A phenylalanine sits on a helix of the anti-sigma factor antagonist from Pseudomonadota, in a surface it shares with leucines, a methionine, adjacent glycines and several charged side chains. This surface is the target, and the binder is a nanobody of 121 residues.

Target sequence: MNALSIGQTRAGNVCIVTLTGRIDSTSASDVMAELTRLISSGEKSILVDLGAVLYLTSAAFRALLVATNEAERRAAKLALCNLAGHVRELFEMGGLLDVFAIHNSRDEALKQLAGPHA

Starting nanobody: EVQLVESGGGVVQPGRSLRLSCAASGFNLEFFLSHWVRQAPGKGLEWIGNINILGLKKYNPSLKSLVTISRDDSTNTLYLQMNSLRAEDTAIYYCARDGRGLGRPNAFAYWGKGTLVTVSS

Structure prediction before any mutation:
């Protein structure tokens, strides 16, 4: 139905990964591979925008955790933003809101990832 | 109907170990934050710890060396392993599903009836 689409854009030194659609067990491995590739290529600030995500499985949450741990290992920052509606409820019910760096909006996330210049 | 049923309690000697079980029905534990709590005679509720849907665990710092929480998704069962039991561990032990996402005013929306553990020589 709504197969996952992975988009990439940039705001300053922050790489923004936009996920659109449904993240199932197969597409979760694609998400993990893309985030890991970005970290390995030297990106130090990565923002994953979940605003267009319709659904996540347990595999999707694990992929995000693996990427978060890899970023920490490489002294990079990885954050999530735009958790809304059903997706936010999944994070809350699962006890995951304190596992990830989560921001309400892309703009808020970009300020935090760029550091304390404001 | 959402149900949580604790079992495995009983009378045990100090220094022994005990594993408590919590069988869930009407929902899948793998999609919810789950807790263990206890209430000693005449005392308030004491939070023991929790396990989230990724299997990450948090414990009450005063108990973390004595307890281990685990979950078996294939049997929909939550476990509490307790080691080196002491008389002060005598309590009714409850498992609970976190109340988040149910519009609740309380921390835990669904509770079992509890299982009594008595640590006595």

Every structure and binding effect described here is computed, not measured. Numbering runs sequentially along each chain and follows no antibody scheme.

That phenylalanine is the target's F61, and the nanobody meets it with I53 and L54 of CDR2. In the same loop, N52 hydrogen-bonds to the backbone of target G95, L56 lies against target L65 and V99, and K58 forms a salt bridge with target D98. CDR1 reaches target M93, while R100 of CDR3 pairs with target E92. Each design is made from the best so far, the baseline, and compared with it.

F31M, L33A and D98N on the target: a probable improvement, by prediction. In CDR1, M31 gives up a glancing contact with target M93 and G94, and A33 keeps the backbone hydrogen bond to M93 while losing leucine's packing on G95. In CDR3, the binder's D98 has no steady partner, whereas N98 hydrogen-bonds to the backbone of target E92. An amide plausibly suits that acidic neighbourhood better than a carboxylate, although the credit cannot be divided. All three replacements enter the baseline.

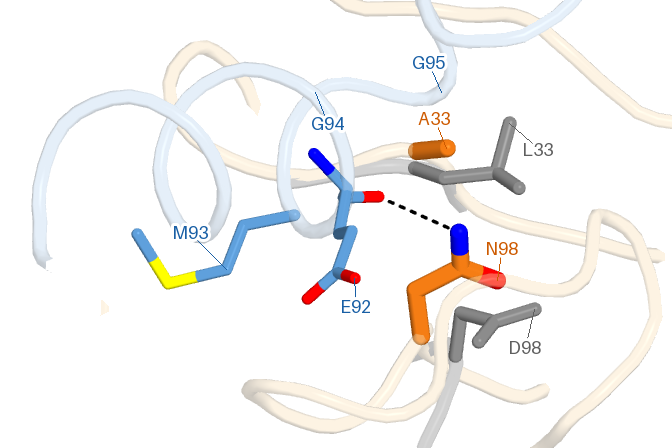
L33A and D98N beside target E92, M93, G94 and G95, with old side chains gray, new ones orange and target residues blue. Here and below, any dashes link polar atoms that lie close in one sampled model; only those that persist from model to model count as bonds in the text.

With I53H, the binder is predicted to hold the target far less firmly. I53 rests on target F61, G94 and L96 and makes a main-chain hydrogen bond with G94, but the histidine variant cannot be placed reliably. A polar ring is probably a poor match for this greasy patch. The baseline keeps isoleucine.

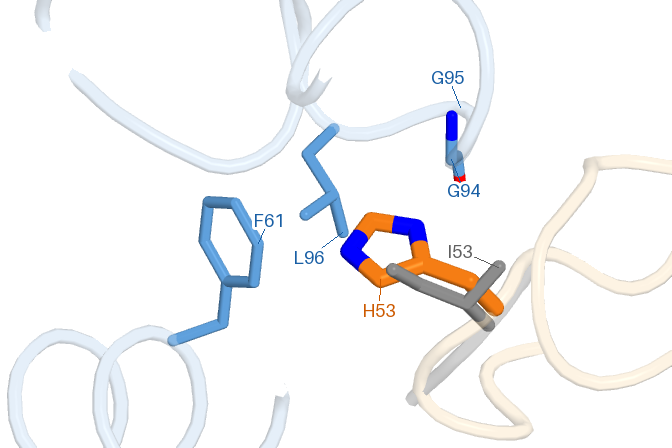
I53H laid onto the earlier design's pose, with target F61, G94, G95 and L96.

Modelled binding after F32W, G101S and L102D is weaker. W32 covers target M93 as phenylalanine does, and S101 turns a light touch on target E89 and E92 into real packing, with a hydrogen bond to E92. D102 loses leucine's faint contact with E92. Placing an acid near those glutamates may outweigh what the serine adds, though any of the three could be responsible. None is kept.

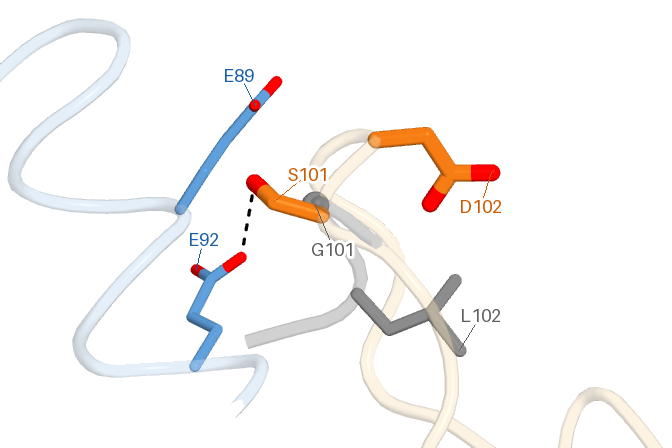
G101S and L102D near target E89 and E92.

The A33L, I53L and F108I variant shows essentially unchanged binding in the prediction. L33 regains target G95, L53 keeps isoleucine's contacts and adds target S58, and position 108 in CDR3 has no steady contact either way. Elsewhere, binder E30 gains a hydrogen bond to target S58 and a salt bridge to R62, and binder L54 reaches target F100, but N98 loses its bond to target E92. Gains and losses may cancel, and the baseline stands.

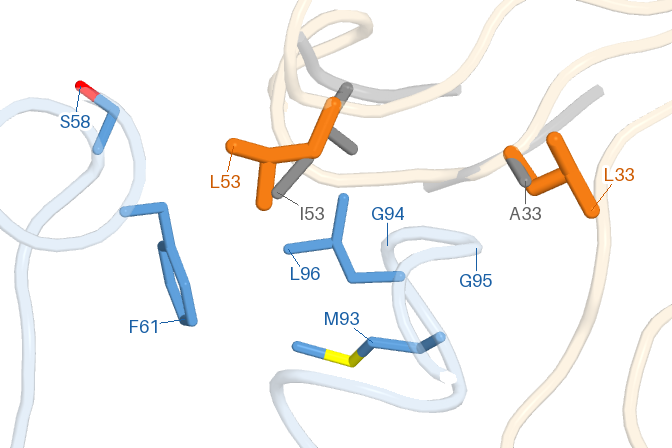
I53L and A33L with target S58, F61, M93, G94, G95 and L96.

There is reason to expect that I53T makes binding much weaker. No trustworthy pose remains. Threonine branches like isoleucine but is shorter and carries a hydroxyl, so it presumably covers less of target F61 and L96 while bringing a polar group against them. The replacement is dropped.

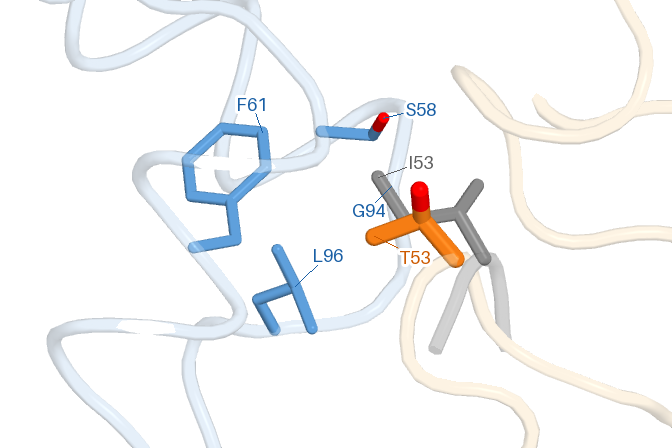
I53T beside target S58, F61, G94 and L96.

Variant N52P, assessed against the target: a large predicted loss in affinity. N52 hydrogen-bonds to the backbone of target G95 and leans on G95 and L96; with proline, the binding arrangement is uncertain. Proline has no hydrogen-bond donor and restricts the main chain, which could also displace binder residues 53 and 54. Asparagine stays.

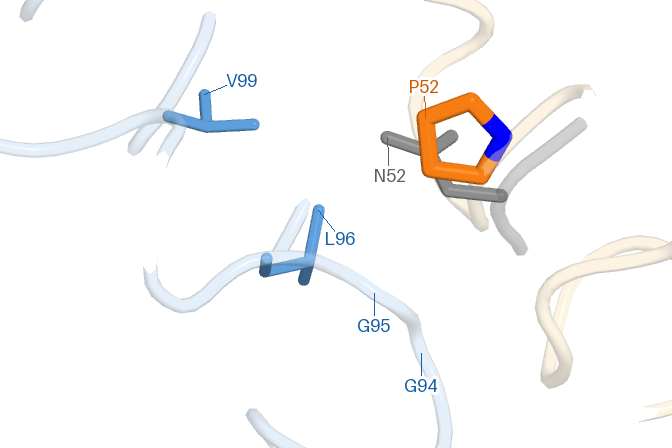
N52P beside target G94, G95, L96 and V99.

I53Y, N98T and G101R on the target: a severe impairment is predicted. They alter the residue on target F61, the amide bonded to target E92, and a glycine that brushes E89 and E92. Without a dependable pose there are no new contacts to read. Another polar side chain at 53 is a reasonable suspect, but the CDR3 replacements may contribute. The baseline is unchanged.

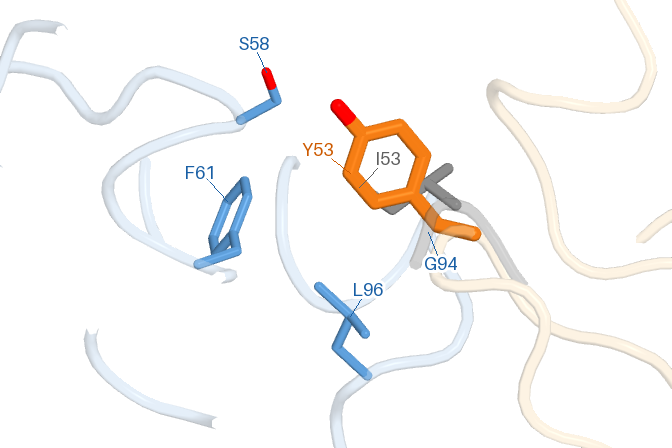
I53Y among target S58, F61, G94 and L96.

With I53L, R100P and L102S, the binder is expected to hold the target more firmly. L53 again adds target S58 while preserving the hydrophobic packing and the backbone bond to G94. In this baseline binder R100 lies on target M93, without its original salt bridge, and P100 does likewise; S102 grazes target E92 just as leucine does. Since I53L also appears in a design with no net gain, it cannot simply take the credit, and proline may help by stiffening CDR3. All three are carried forward.

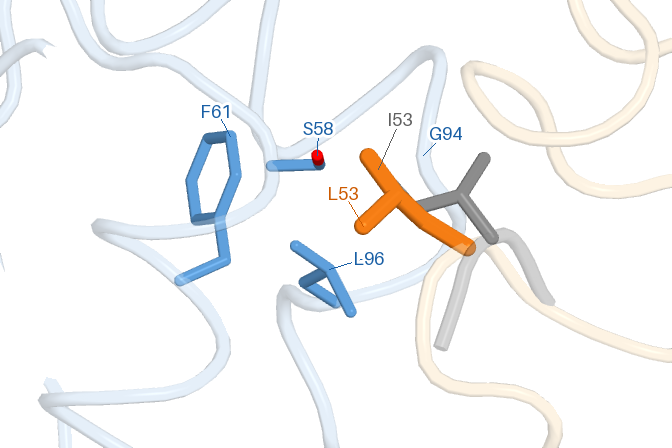
I53L among target S58, F61, G94 and L96.

Computed binding after N52Q, L54Y and G103A is much weaker. In the baseline, N52 bonds to target G95, L54 nestles among target F61, R62, L65 and L96, and the G103 backbone bonds to target E92. The variant finds no convincing placement. Glutamine may overshoot its partner, tyrosine may be too bulky, or alanine may constrain the loop, and these causes cannot be separated. All are discarded.

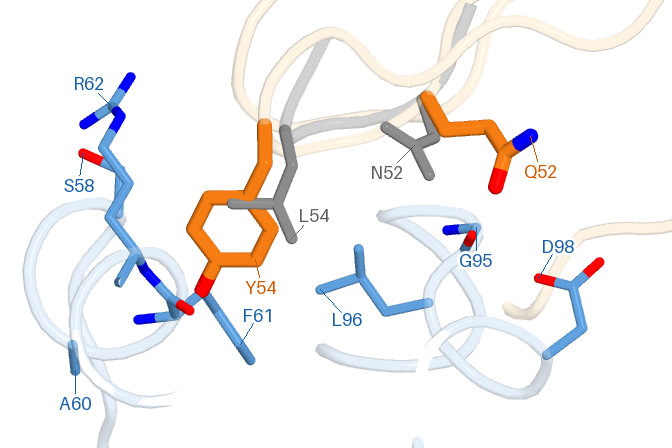
L54Y and N52Q laid onto the earlier design's pose, near target F61, R62, G95, L96 and D98.

The P100H variant shows about the same predicted binding as the baseline. Histidine retains proline's contact with target M93 and extends to E89. The extra reach brings no evident benefit, so proline remains.

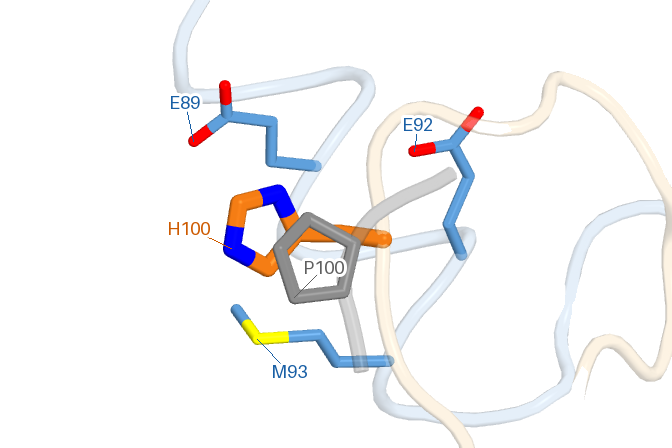
P100H beside target E89, E92 and M93.

There is reason to expect that G55E and S102G make binding stronger. Position 55 in CDR2 has no steady target contact as either glycine or glutamate, and position 102 only skims target E92 before and after. The contacts do not explain the gain, which might come from loop conformation. Both replacements join the baseline.

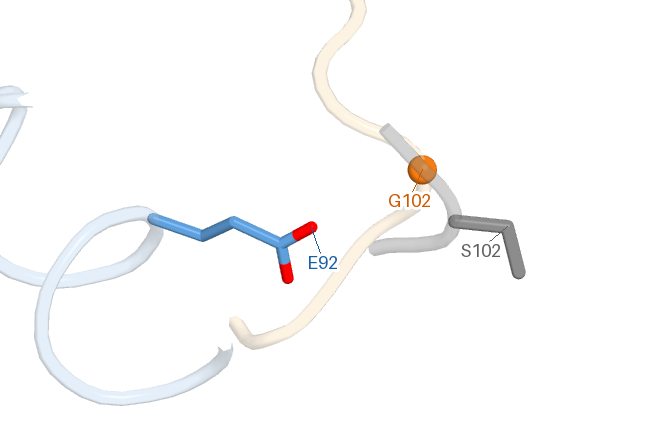
S102G near target E92.

Variant L53R, L54R and G101V, assessed against the target: a steep loss in computed affinity. The leucines cover the hydrophobic patch around target F61 and L96, with L54 now reaching F100 as well, while G101 hardly meets target E92. The variant has no reliable pose. Arginines would probably bury charge on a nonpolar surface, close to the target's own R62, although the valine is not tested separately. The baseline holds.

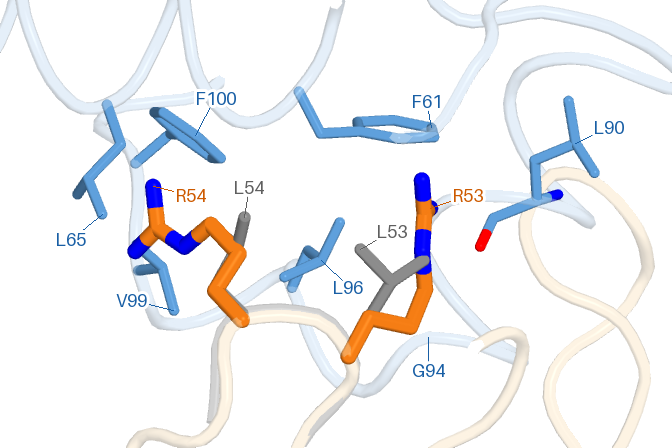
L54R and L53R laid onto the earlier design's pose, with target F61, L65, G94, L96 and F100.

L56I and G103P on the target: probably a wash, as modelled. Binder I56 sits on target V99 as leucine does, and position 103, which has no steady contact in this baseline, gains none as proline. This edge of the patch seems to tolerate a change in branching. Neither replacement is adopted.

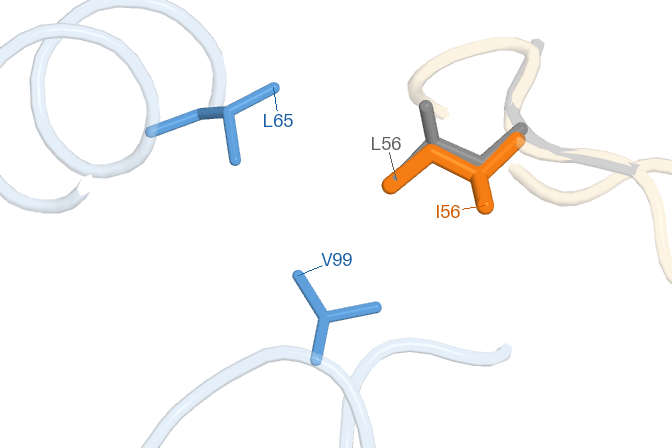
Binder L56I beside target L65 and V99.

With F32S, L54W and G101Q, the binder is predicted to hold the target far less firmly. Serine removes the ring that lies on target M93, tryptophan puts a much larger group where leucine fits among target F61, L65 and L96, and glutamine adds a side chain near target E92. The complex is too uncertain to interpret, so lost packing at 32 and crowding at 54 are only inferences. Nothing is retained.

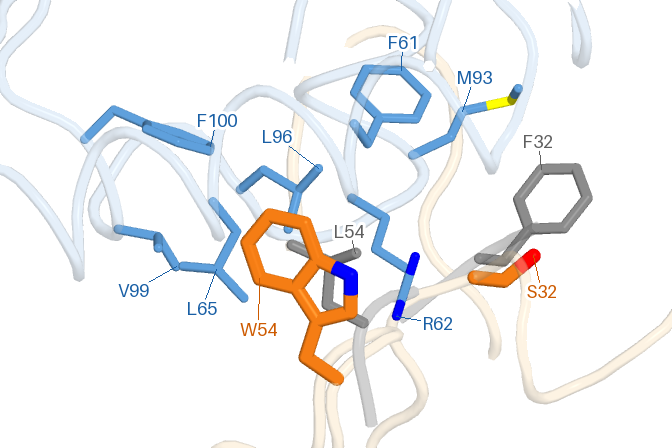
L54W and F32S with target F61, R62, L65, M93, L96 and F100.

Expected binding after A33H, L54V and K58M is much weaker. In the baseline, A33 bonds through its backbone to target M93, L54 fills the hydrophobic patch, and K58 pairs with target D98. No credible pose emerges for the variant. Methionine cannot form that salt bridge, valine may fall short of leucine's partners, and histidine may crowd the backbone bond. The baseline is left as it is.

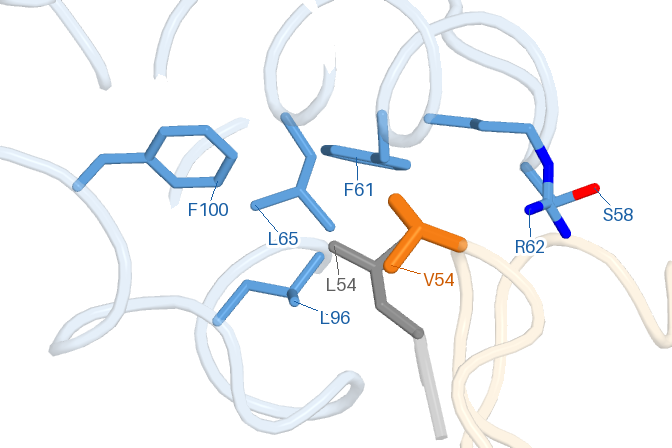
L54V among target S58, F61, R62, L65, L96 and F100.

The G103Y variant shows improved binding in the prediction. Neither glycine nor tyrosine makes a steady target contact from this CDR3 position, but over in CDR1, M31 now settles against target S58. The replacement is made alone, so the gain belongs to it, and the effect looks indirect, perhaps a shift in how the loops sit. Y103 enters the baseline.

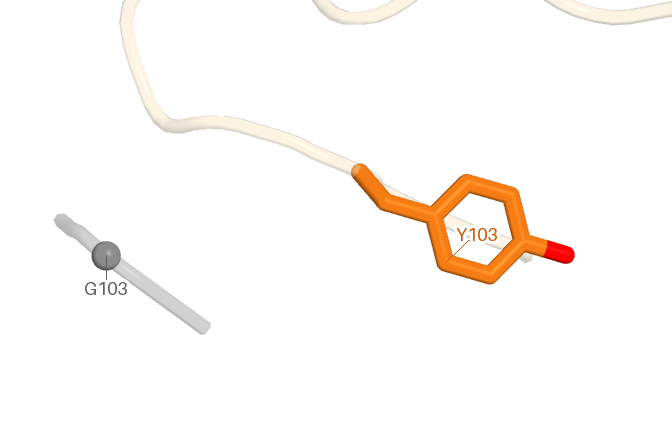
G103Y with the old binder laid onto the new pose, and no target residue close enough to draw.

There is reason to expect that F32L, L53F and L54P make binding far weaker. They change the binder's cover on target M93 and both residues on F61, and the variant cannot be positioned with confidence. All the new side chains are nonpolar, so hydrophobicity alone appears insufficient. Phenylalanine may be too large at 53, and proline may distort the adjacent backbone bond to target G94. None is carried forward.

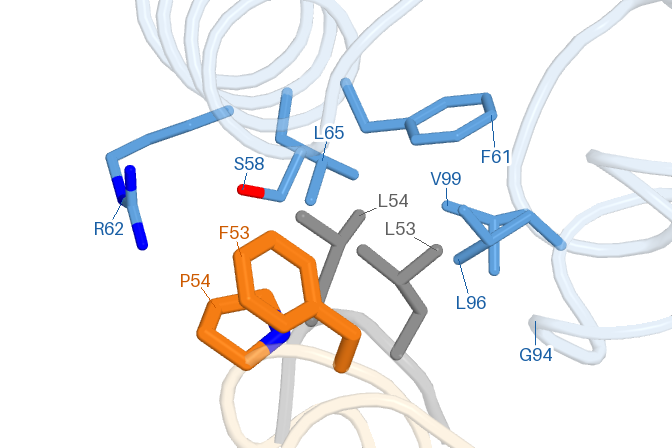
L53F and L54P with target S58, F61, R62, L65, G94 and L96.

Variant P100H, assessed against the target on the present baseline: a large predicted loss in affinity. Proline here lightly touches target E89, E92 and M93, whereas histidine presses on M93. Binder L56 gains target L65, but M31 loses target S58. The same replacement is neutral before G55E, S102G and G103Y arrive, which suggests that the altered loops depend more on proline; these modest contact changes hardly account for the size of the drop. P100 stays.

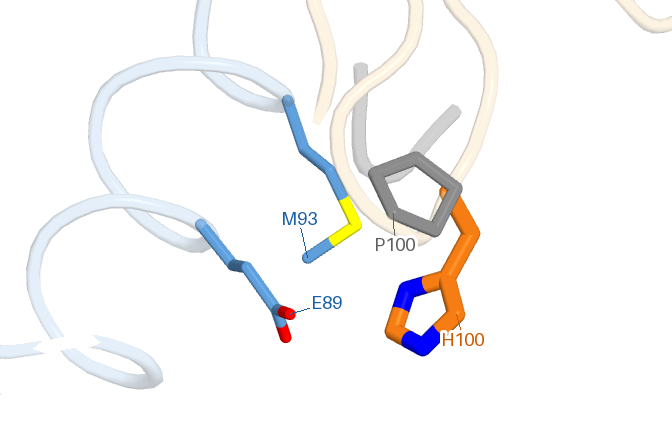
P100H beside target E89 and M93.

The best design overall is the baseline established by G103Y. It carries F31M, L33A, I53L, G55E, D98N, R100P, L102G and G103Y, is predicted to bind far better than the starting nanobody, and has a confidently modelled interface.

Final nanobody: EVQLVESGGGVVQPGRSLRLSCAASGFNLEMFASHWVRQAPGKGLEWIGNINLLELKKYNPSLKSLVTISRDDSTNTLYLQMNSLRAEDTAIYYCARNGPGGYRPNAFAYWGKGTLVTVSS

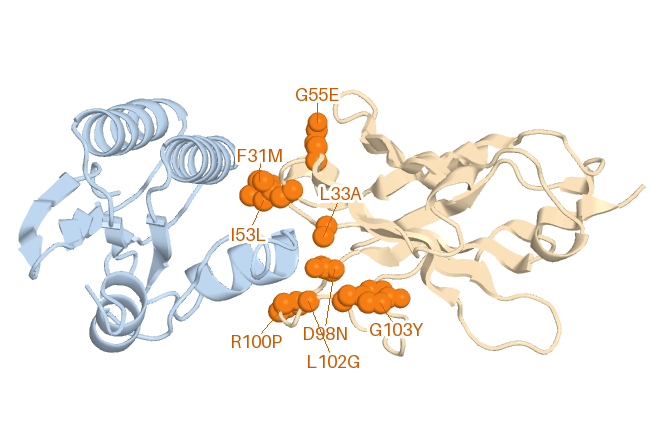
The whole final complex, with the target pale blue, the binder pale orange and the side chains that differ from the start as orange spheres.

The predictions favor a binder whose CDR2 lays medium-sized aliphatic side chains on the patch around target F61 and L96. That means leucine or isoleucine at 53, with its backbone bonded to target G94, and leucine at 54, reaching target R62, L65 and F100. Beside them, the favored designs keep asparagine at 52 for the backbone of target G95, an aliphatic residue at 56 for target V99, and lysine at 58 for target D98, although the lysine is never tested alone.

Around target E92 and M93, the preferred arrangement has F32 lying on the methionine, A33 bonded to its backbone, and a neutral amide at binder position 98 bonded to the backbone of E92. Binder M31 adds packing on target S58. Proline at 100 and tyrosine at 103 are favored in the final setting despite little or no direct contact, so positions off the interface deserve attention too.

The predictions argue most directly against histidine or threonine at 53 and proline at 52. Designs that put charge or large rings at 53 or 54, or valine or proline at 54, also fare badly, though always alongside other replacements. A replacement that looks harmless on one baseline needs checking again once the loops around it have changed.